# Side-chain substitutions in a minibinder against PurS

The starting design is a 94-residue minibinder with four helices, and prediction finds no reliable way to seat it on its target. That target is PurS, a subunit of phosphoribosylformylglycinamidine synthase from Cyanobacteriota. All structures here are computed, and every verdict on binding comes from scoring their interfaces, with nothing measured.

Target: MSQKFNSRVYVTLRPSVLDTAGTAVESGLHQLGYQGVENVRIGKYIELSITAANKEEADQQLHAMCDQLLANPVIENYCFELIPVEE

Starting design: GEREVYEFFVNLVREVVGDGLSDELVRQNGLYLLLVAIRYREKAKAKGEPIDFEKFLNLIKAAFQLYYSPYKPPSTIAEIVEKRMEEHRSLFVN

Here is the predicted structure of the unmutated complex.
């Protein structure tokens, strides 16, 4: 029996990696008057659905997908949520 | 070898992003793509299958769209990746 899961995948730069897009956005916010803003970091948010035998299998597949494609392991961290779809 | 595959990906990333990333970030992205290639080869080997260049090409196109779509139109990225990968096909099937 298989089950469908919705997932929210969060991919962020490791803290030690310079985020030039984040720095540019921070500068833009300062130009708009938000001088108290610092440490702007930009990441990726990916939504998907996956079919697996159970939540443990879905979890393992999500880890593999992030390790193989969705995240760059040199400079990024990831985490995700799995939510069963009631059908 | 892996050195030649790495240098190929570094050059390909640079072609797509132009001056939009530092040399260090281009190298880090080249390493990411090398790891994608290594993991794909290991998965094919585990299944006892030869490398399918067309499937691998599509995987690399997906990686480029995921990370470098801000730098060029999607169709332009796909054309660049396809052209360069085909020109160096022997790196990936031999």
């Amino acid at each position: 029996m298989s089950q469908k899961f919705n997932s929210r995948v969060y991919v962020t730069l490791r803290p030690s990696v310079l985020d030039t897009a984040g720095t540019a956005v921070e500068s833009g916010l300062h130009q708009l008057g938000y001088q108290g803003v610092e440490n702007v970091r930009i990441g990726k948010y990916i939504e998907l659905s996956i079919t697996a035998a159970n939540k443990e299998e879905a979890d393992q597949q999500l880890h593999a997908m992030c390790d193989q494609l969705l995240a760059n392991p040199v400079i990024e961290n990831y985490c995700f949520e799995l939510i069963p779809v009631e059908e | 070898g892996e050195r030649e595959v790495y240098e190929f990906f570094v050059n390909l990333v640079r072609e797509v992003v132009g001056d939009g990333l530092s040399d260090e970030l281009v190298r880090q992205n080249g390493l990411y793509l090398l790891l994608v290639a290594i993991r794909y080869r290991e998965k094919a080997k585990a299944k006892g299958e030869p490398i399918d260049f067309e499937k691998f090409l599509n995987l690399i196109k997906a990686a480029f769209q995921l990370y470098y779509s801000p730098y060029k139109p999607p169709s332009t990225i796909a054309e660049i990746v396809e052209k360069r990968m085909e020109e160096h096909r022997s790196l990936f099937v031999n």

Each candidate is made from the best design so far, the incumbent, and compared with it. Residues belong to the binder unless marked as the target's.

1. What happens when Tyr32 goes to Asp and Val36 to Ala, both in helix 2 and neither with a known contact? Predicted affinity is about the same. The binder still has no dependable placement with these smaller side chains, and the starting design remains the incumbent.

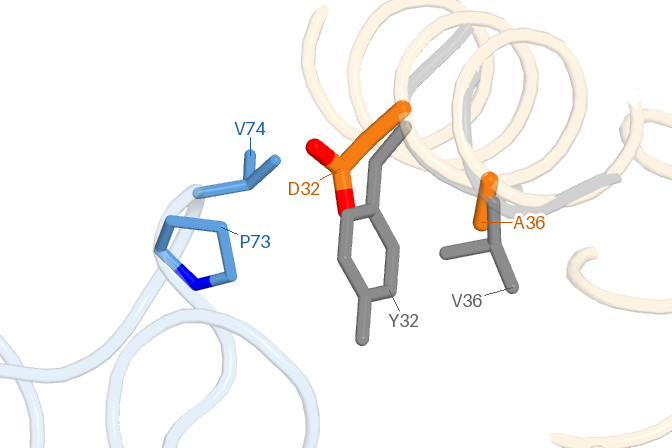
Tyr32 to Asp and Val36 to Ala near target Pro73 and Val74, with the old binder overlaid on the new pose, old side chains gray, new ones orange and target residues blue. These views use one predicted model apiece and draw its polar contacts as dashes; some don't hold up in repeat predictions, and the text doesn't count them.

2. How does a candidate fare with Gln28 to Asn, Leu31 to Val and Leu35 to His in helix 2, plus Tyr67 to Glu in helix 3? It comes out behind in the prediction and is dropped. Neither design docks convincingly, so contacts cannot say why.

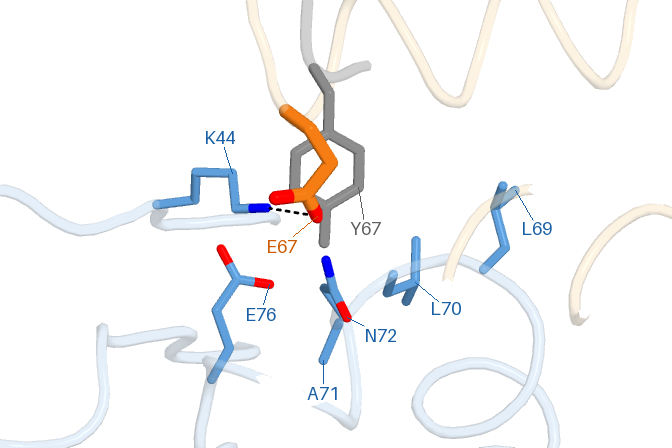
Tyr67 to Glu, with target Lys44, Leu70, Asn72 and Glu76.

3. What about Gln28 to Glu alone, at a position with no established partner? This is expected to reduce affinity and is not kept. The side chain retains its size but gains a negative charge, which may be the cost, although the placement is too uncertain to tell.

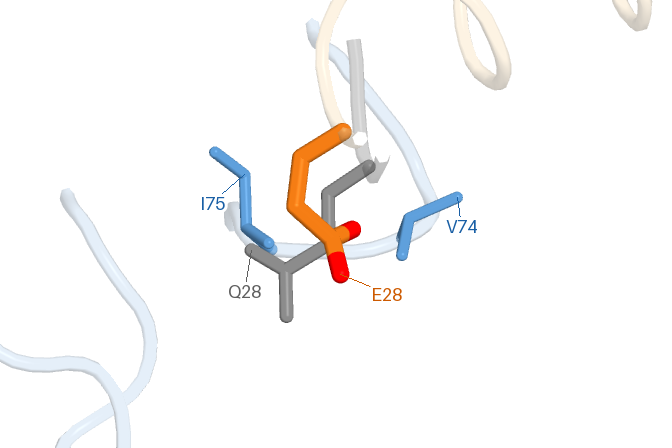
Gln28 to Glu beside target Val74 and Ile75.

4. What follows from Asn29 to His in helix 2 and Leu66 to Val in helix 3? The predicted effect is negative, and the incumbent stays. No trustworthy contacts exist before or after to separate the two substitutions.

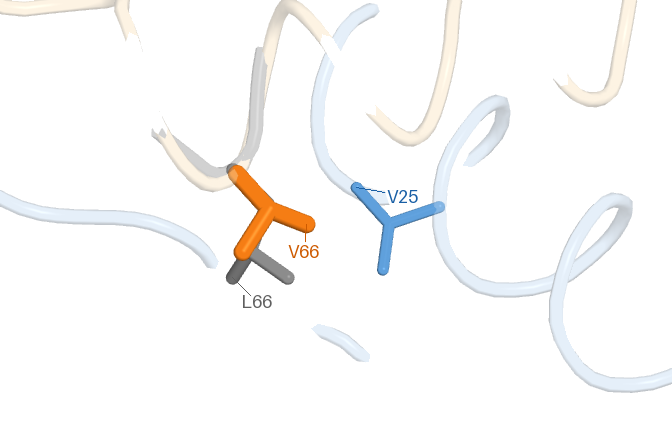
Leu66 to Val near target Val25, with the old binder overlaid on the new pose.

5. Does helix 2 respond to Tyr32 to Glu, Val36 to Leu and Lys43 to Trp? Predicted affinity hardly moves, and none is retained. The binder remains without a settled position, so this says little about what these sites prefer.

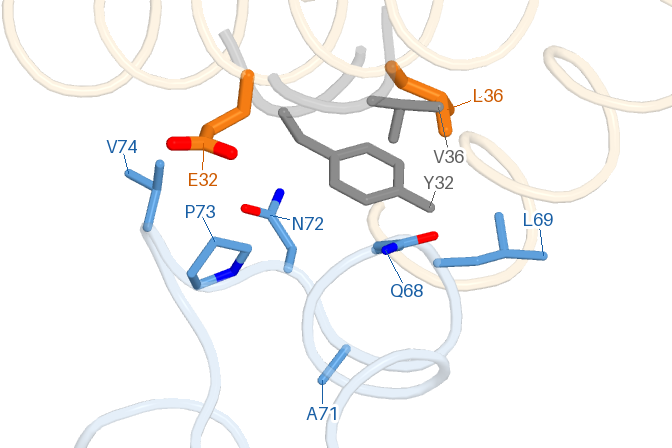
Tyr32 to Glu and Val36 to Leu, with target Gln68, Leu69, Asn72 and Val74.

6. What is the effect of Tyr32 to Arg together with Leu59 to Arg, Ala63 to Glu and Leu66 to Val in helix 3? The candidate is inferior by the score and is discarded. Putting charges in place of hydrophobic side chains could remove useful packing surface, but there is no reliable complex to confirm it.

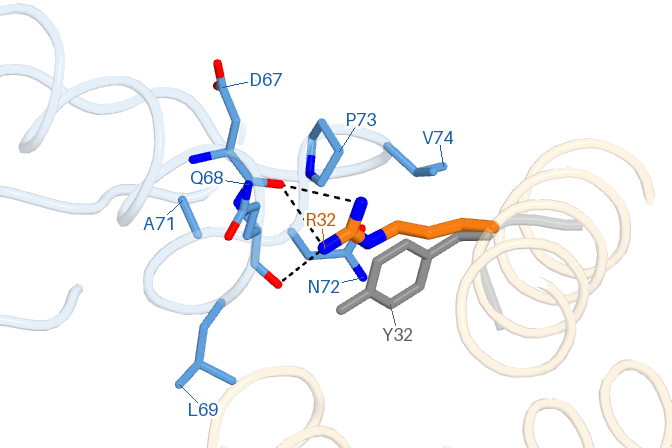
Tyr32 to Arg near target Asp67, Leu69 and Pro73, with the old binder overlaid on the new pose.

7. How do Val36 to Met in helix 2 and Tyr68 to Phe in helix 3 affect the still unplaced binder? Predicted affinity increases, and this candidate becomes the incumbent. A credible pose appears, with Met36 resting against the target's Leu69 and Phe68 making no consistent contact. Methionine's longer, flexible chain plausibly reaches the leucine, but the substitutions arrive together and neither can claim the gain.

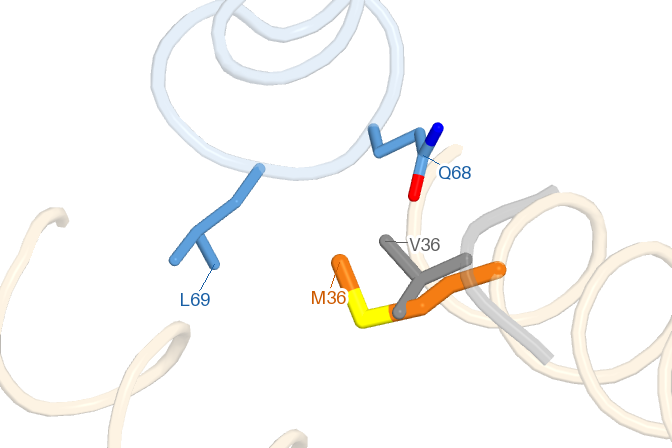
Val36 to Met, with target Gln68 and Leu69.

8. Asn29 now hydrogen-bonds to the target's Asn72, so what does Asn29 to Ser do? The prediction is essentially level, and Asn29 stays. Serine keeps that bond while the binder shifts. Leu21 meets the target's Ile75 and the Leu66 backbone bonds to its Lys44, but Gln28 and Leu31 leave its Ile75 and Val74, respectively. Tyr32 moves its bond from the target's Leu69 backbone to that of Asp67. The gains and losses appear to cancel.

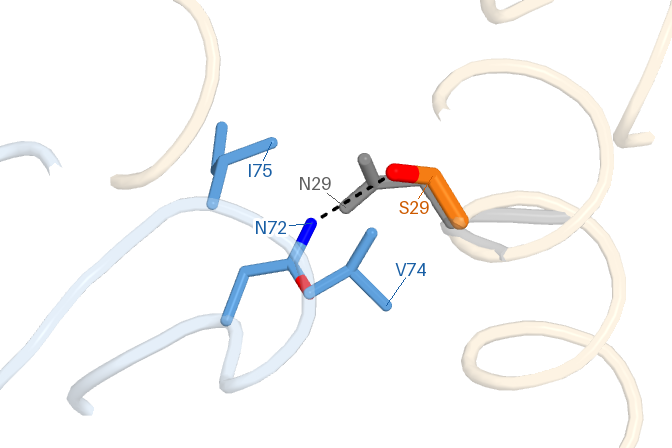
Asn29 to Ser near target Asn72, Val74 and Ile75, with the old binder overlaid on the new pose.

9. Leu35 grazes the target's Pro73 and Val74, Arg39 bonds to its Asp67 backbone, and Ala62 brushes its Leu69. What comes of Leu35 to Met, Arg39 to Ile and Ala62 to Glu? Predicted affinity decreases sharply, the pose becomes unreliable, and the candidate is rejected. Isoleucine cannot supply arginine's hydrogen bond, and glutamate brings charge toward a leucine, so either could contribute.

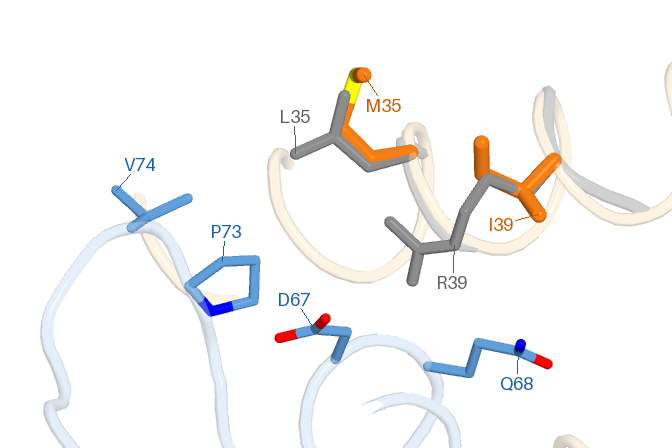
Arg39 to Ile and Leu35 to Met, overlaid on the earlier pose with target Asp67, Gln68, Pro73 and Val74.

10. Tyr67 lies against the target's Lys44, Asn72 and Glu76, with hydrogen bonds to its Lys44 and Glu76 and the backbone of its Leu70 and Asn72. What does Tyr67 to Ser do? It is expected to enhance affinity and is carried forward. Serine makes only glancing contact with the target's Lys44, so the contacts do not explain the gain. Perhaps the bulky ring keeps the rest of the interface from settling.

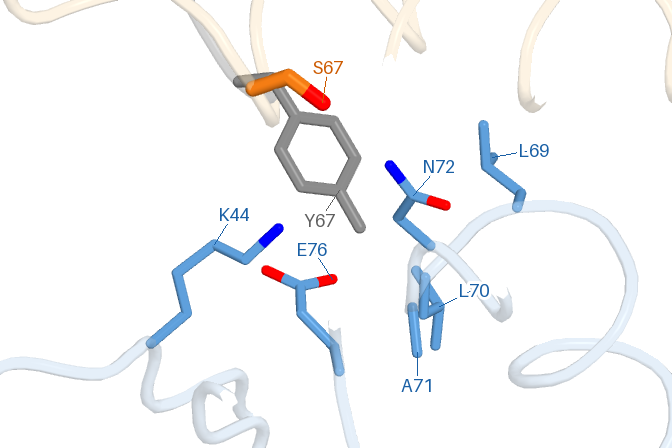
Tyr67 to Ser among target Lys44, Leu70, Asn72 and Glu76.

11. Gln28 sits against the target's Val74 and Ile75, Asn29 bonds to its Asn72, Arg39 leans on its Gln68, and Leu66 meets its Lys44, Leu69 and Leu70. How do Gln28 to Ile, Asn29 to Glu, Arg39 to Glu and Leu66 to Phe fare? They come out far behind in the prediction and are dropped. No dependable pose survives. Added negative charge or crowding by the ring might be responsible, but the causes cannot be separated.

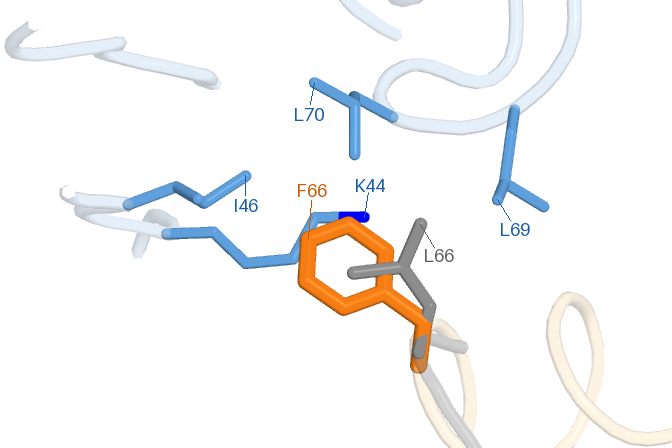
Leu66 to Phe, with target Lys44, Ile46, Leu69 and Leu70.

12. Asn29 bonds to the target's Asn72, Leu31 covers its Val74, and Ala63 and Ser67 skim its Leu69 and Lys44, respectively. What results from Asn29 to Gly, Leu31 to Asn, Ala63 to Asn and Ser67 to Asp? The predicted effect is strongly negative, and the incumbent stands. The binder loses its defined placement. Glycine removes a bonding side chain and tends to loosen helices, while asparagine suits nonpolar neighbors poorly, so several causes are plausible.

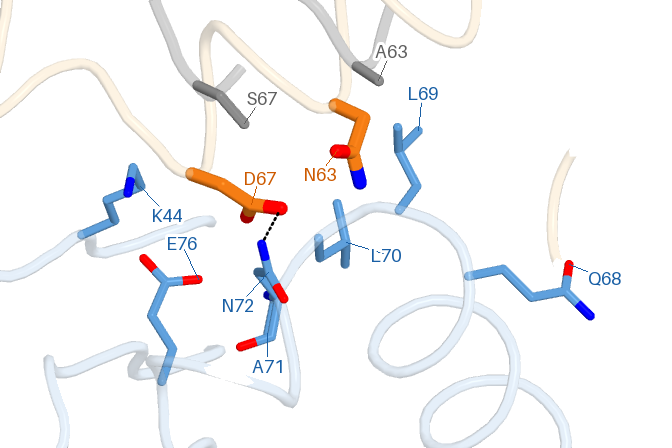
Ser67 to Asp and Ala63 to Asn, with target Lys44, Leu69, Asn72 and Glu76.

13. The loop residues Gly20 and Pro70 have no lasting target contact, while Asn29 bonds to the target's Asn72. What happens with Gly20 to Ala, Asn29 to Ser and Pro70 to Asn? The candidate is far superior by the score and becomes the incumbent. Asn70 nestles against the target's Leu13, hydrogen-bonds to its Asp19 and Ile42 backbone, and pairs backbone to backbone with its Ala21. Ser29 keeps the existing bond, and Ala20 lightly touches the target's Leu18 and Thr20. The binder shifts, bringing Phe68 onto the target's Ile75, Tyr32 to its Gln68 backbone and the Leu66 backbone to its Lys44, while Gln28 leaves its Ile75 and Leu31 its Val74. Unlike proline, asparagine can donate hydrogen bonds from both backbone and side chain. That is a likely contribution, although this substitution is not tested alone.

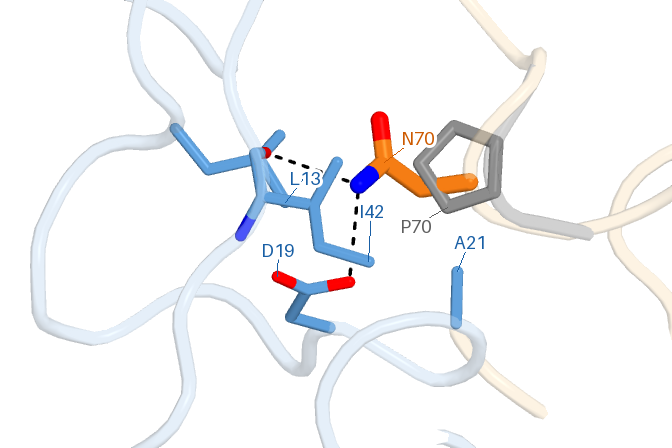
Pro70 to Asn among target Leu13, Asp19, Ala21 and Ile42, with the old binder overlaid on the new pose.

14. With Phe68 lying against the target's Ile75, what does Phe68 to Ser do? Predicted affinity decreases steeply, so Phe68 stays. Serine holds no persistent contact, presumably because it is too short and polar to replace the ring against isoleucine.

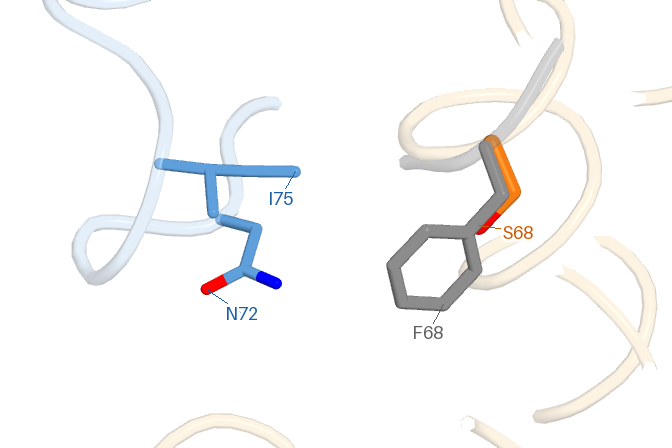
Phe68 to Ser, with target Asn72 and Ile75.

15. Gln28 touches the target's Val74 and Ser29 bonds to its Asn72, while Asn11 in helix 1 and Ile51 in a loop have no regular partner. How do Asn11 to Pro, Gln28 to Glu, Ser29 to Asn and Ile51 to Val compare? They are expected to reduce affinity and are not adopted. Both interface positions keep their contacts, Asn29 and Tyr32 reach the target's Val74, and Ser67 bonds to its Asn72. However, Leu25 leaves the target's Ile75, Leu66 leaves its Leu70, and Tyr32 loses the bond to its Gln68 backbone. Charge beside a valine may be costly, which would agree with candidate 3.

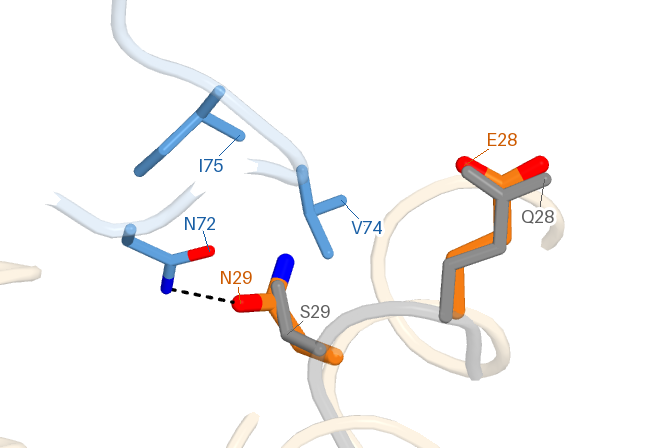
Ser29 to Asn and Gln28 to Glu, with target Asn72, Val74 and Ile75.

16. Leu25 in helix 2 rests on the target's Ile75, and the loop residue Tyr71 covers its Thr20 and bonds to its Leu18 backbone. What follows from Leu25 to Val and Tyr71 to Val? The predicted effect is heavily negative, and both are discarded. Val25 only skims the target's Val74 and Ile75, and Val71 has no stable contact. Valine probably lacks the reach for either role, and it has no hydroxyl to bond with.

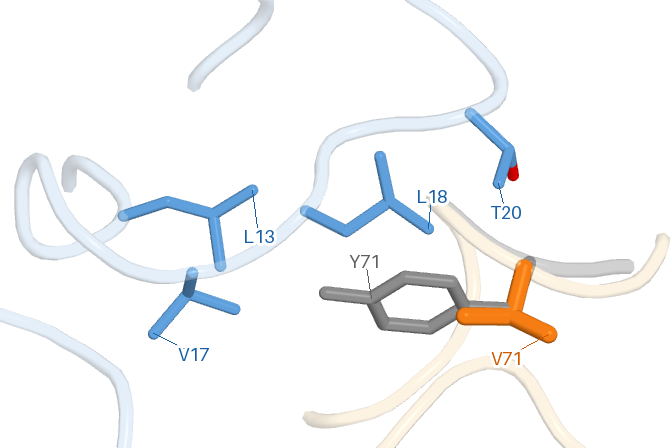
Tyr71 to Val, with target Leu13, Val17, Leu18 and Thr20.

17. What about Asn11 to Pro, Leu33 to Phe, Lys61 to Ile and Met85 to Val, one in each helix and none at a position in regular contact with the target? The candidate comes out ahead in the prediction and takes over as incumbent. Of these, only Phe33 reaches the target, brushing its Asn72. Ser67 gains a bond to that same residue, while Leu25 and Leu66 part from the target's Ile75 and Leu70, respectively. These changes offer no clear explanation, and the effect may be indirect.

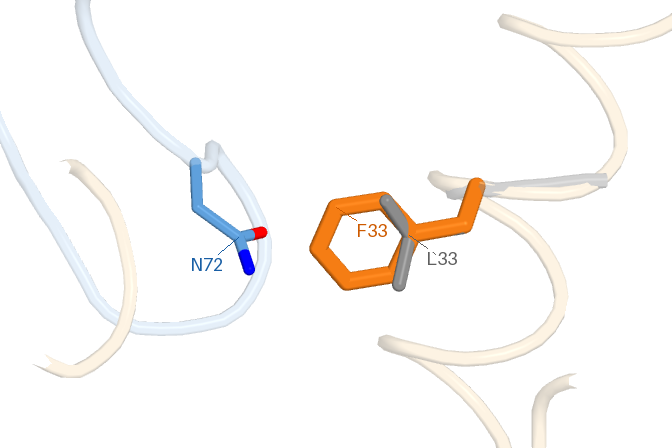
Leu33 to Phe beside target Asn72.

The best design is candidate 17, which combines the substitutions of candidates 7, 10, 13 and 17. It is far superior to the start by the score, and its interface is predicted with confidence.

Final design: GEREVYEFFVPLVREVVGDALSDELVRQSGLYFLLMAIRYREKAKAKGEPIDFEKFLNLIIAAFQLSFSNYKPPSTIAEIVEKRVEEHRSLFVN

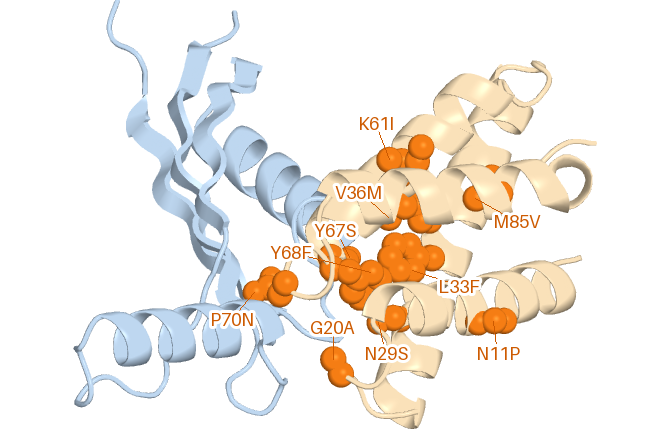
The final complex, with the target pale blue, the binder pale orange and side chains that differ from the start as orange spheres.

The predictions favor a binder that covers the target's nonpolar residues with side chains of sufficient reach. Phe68 on the target's Ile75 is the clearest case. Leu59 and Leu66 cover its Leu69, Leu25 and Gln28 its Val74, and Tyr32 its Asn72 and Pro73, while Arg39 lies along its Gln68.

They also favor neutral hydrogen-bonding groups around this packing. Asn70 engages the target's Asp19, Ala21 and Ile42, and Tyr71 and Tyr32 reach the backbone of its Leu18 and Gln68, respectively. The Leu66 backbone bonds to the target's Lys44. At position 67, a small serine, which ends up bonding to the target's Asn72, is preferred to tyrosine.

Single substitutions argue against a small polar residue at position 68 and, less firmly, glutamate at 28. Grouped substitutions suggest avoiding shorter side chains at 25 and 71 and replacement of Arg39 or Leu66, although they do not isolate the individual costs.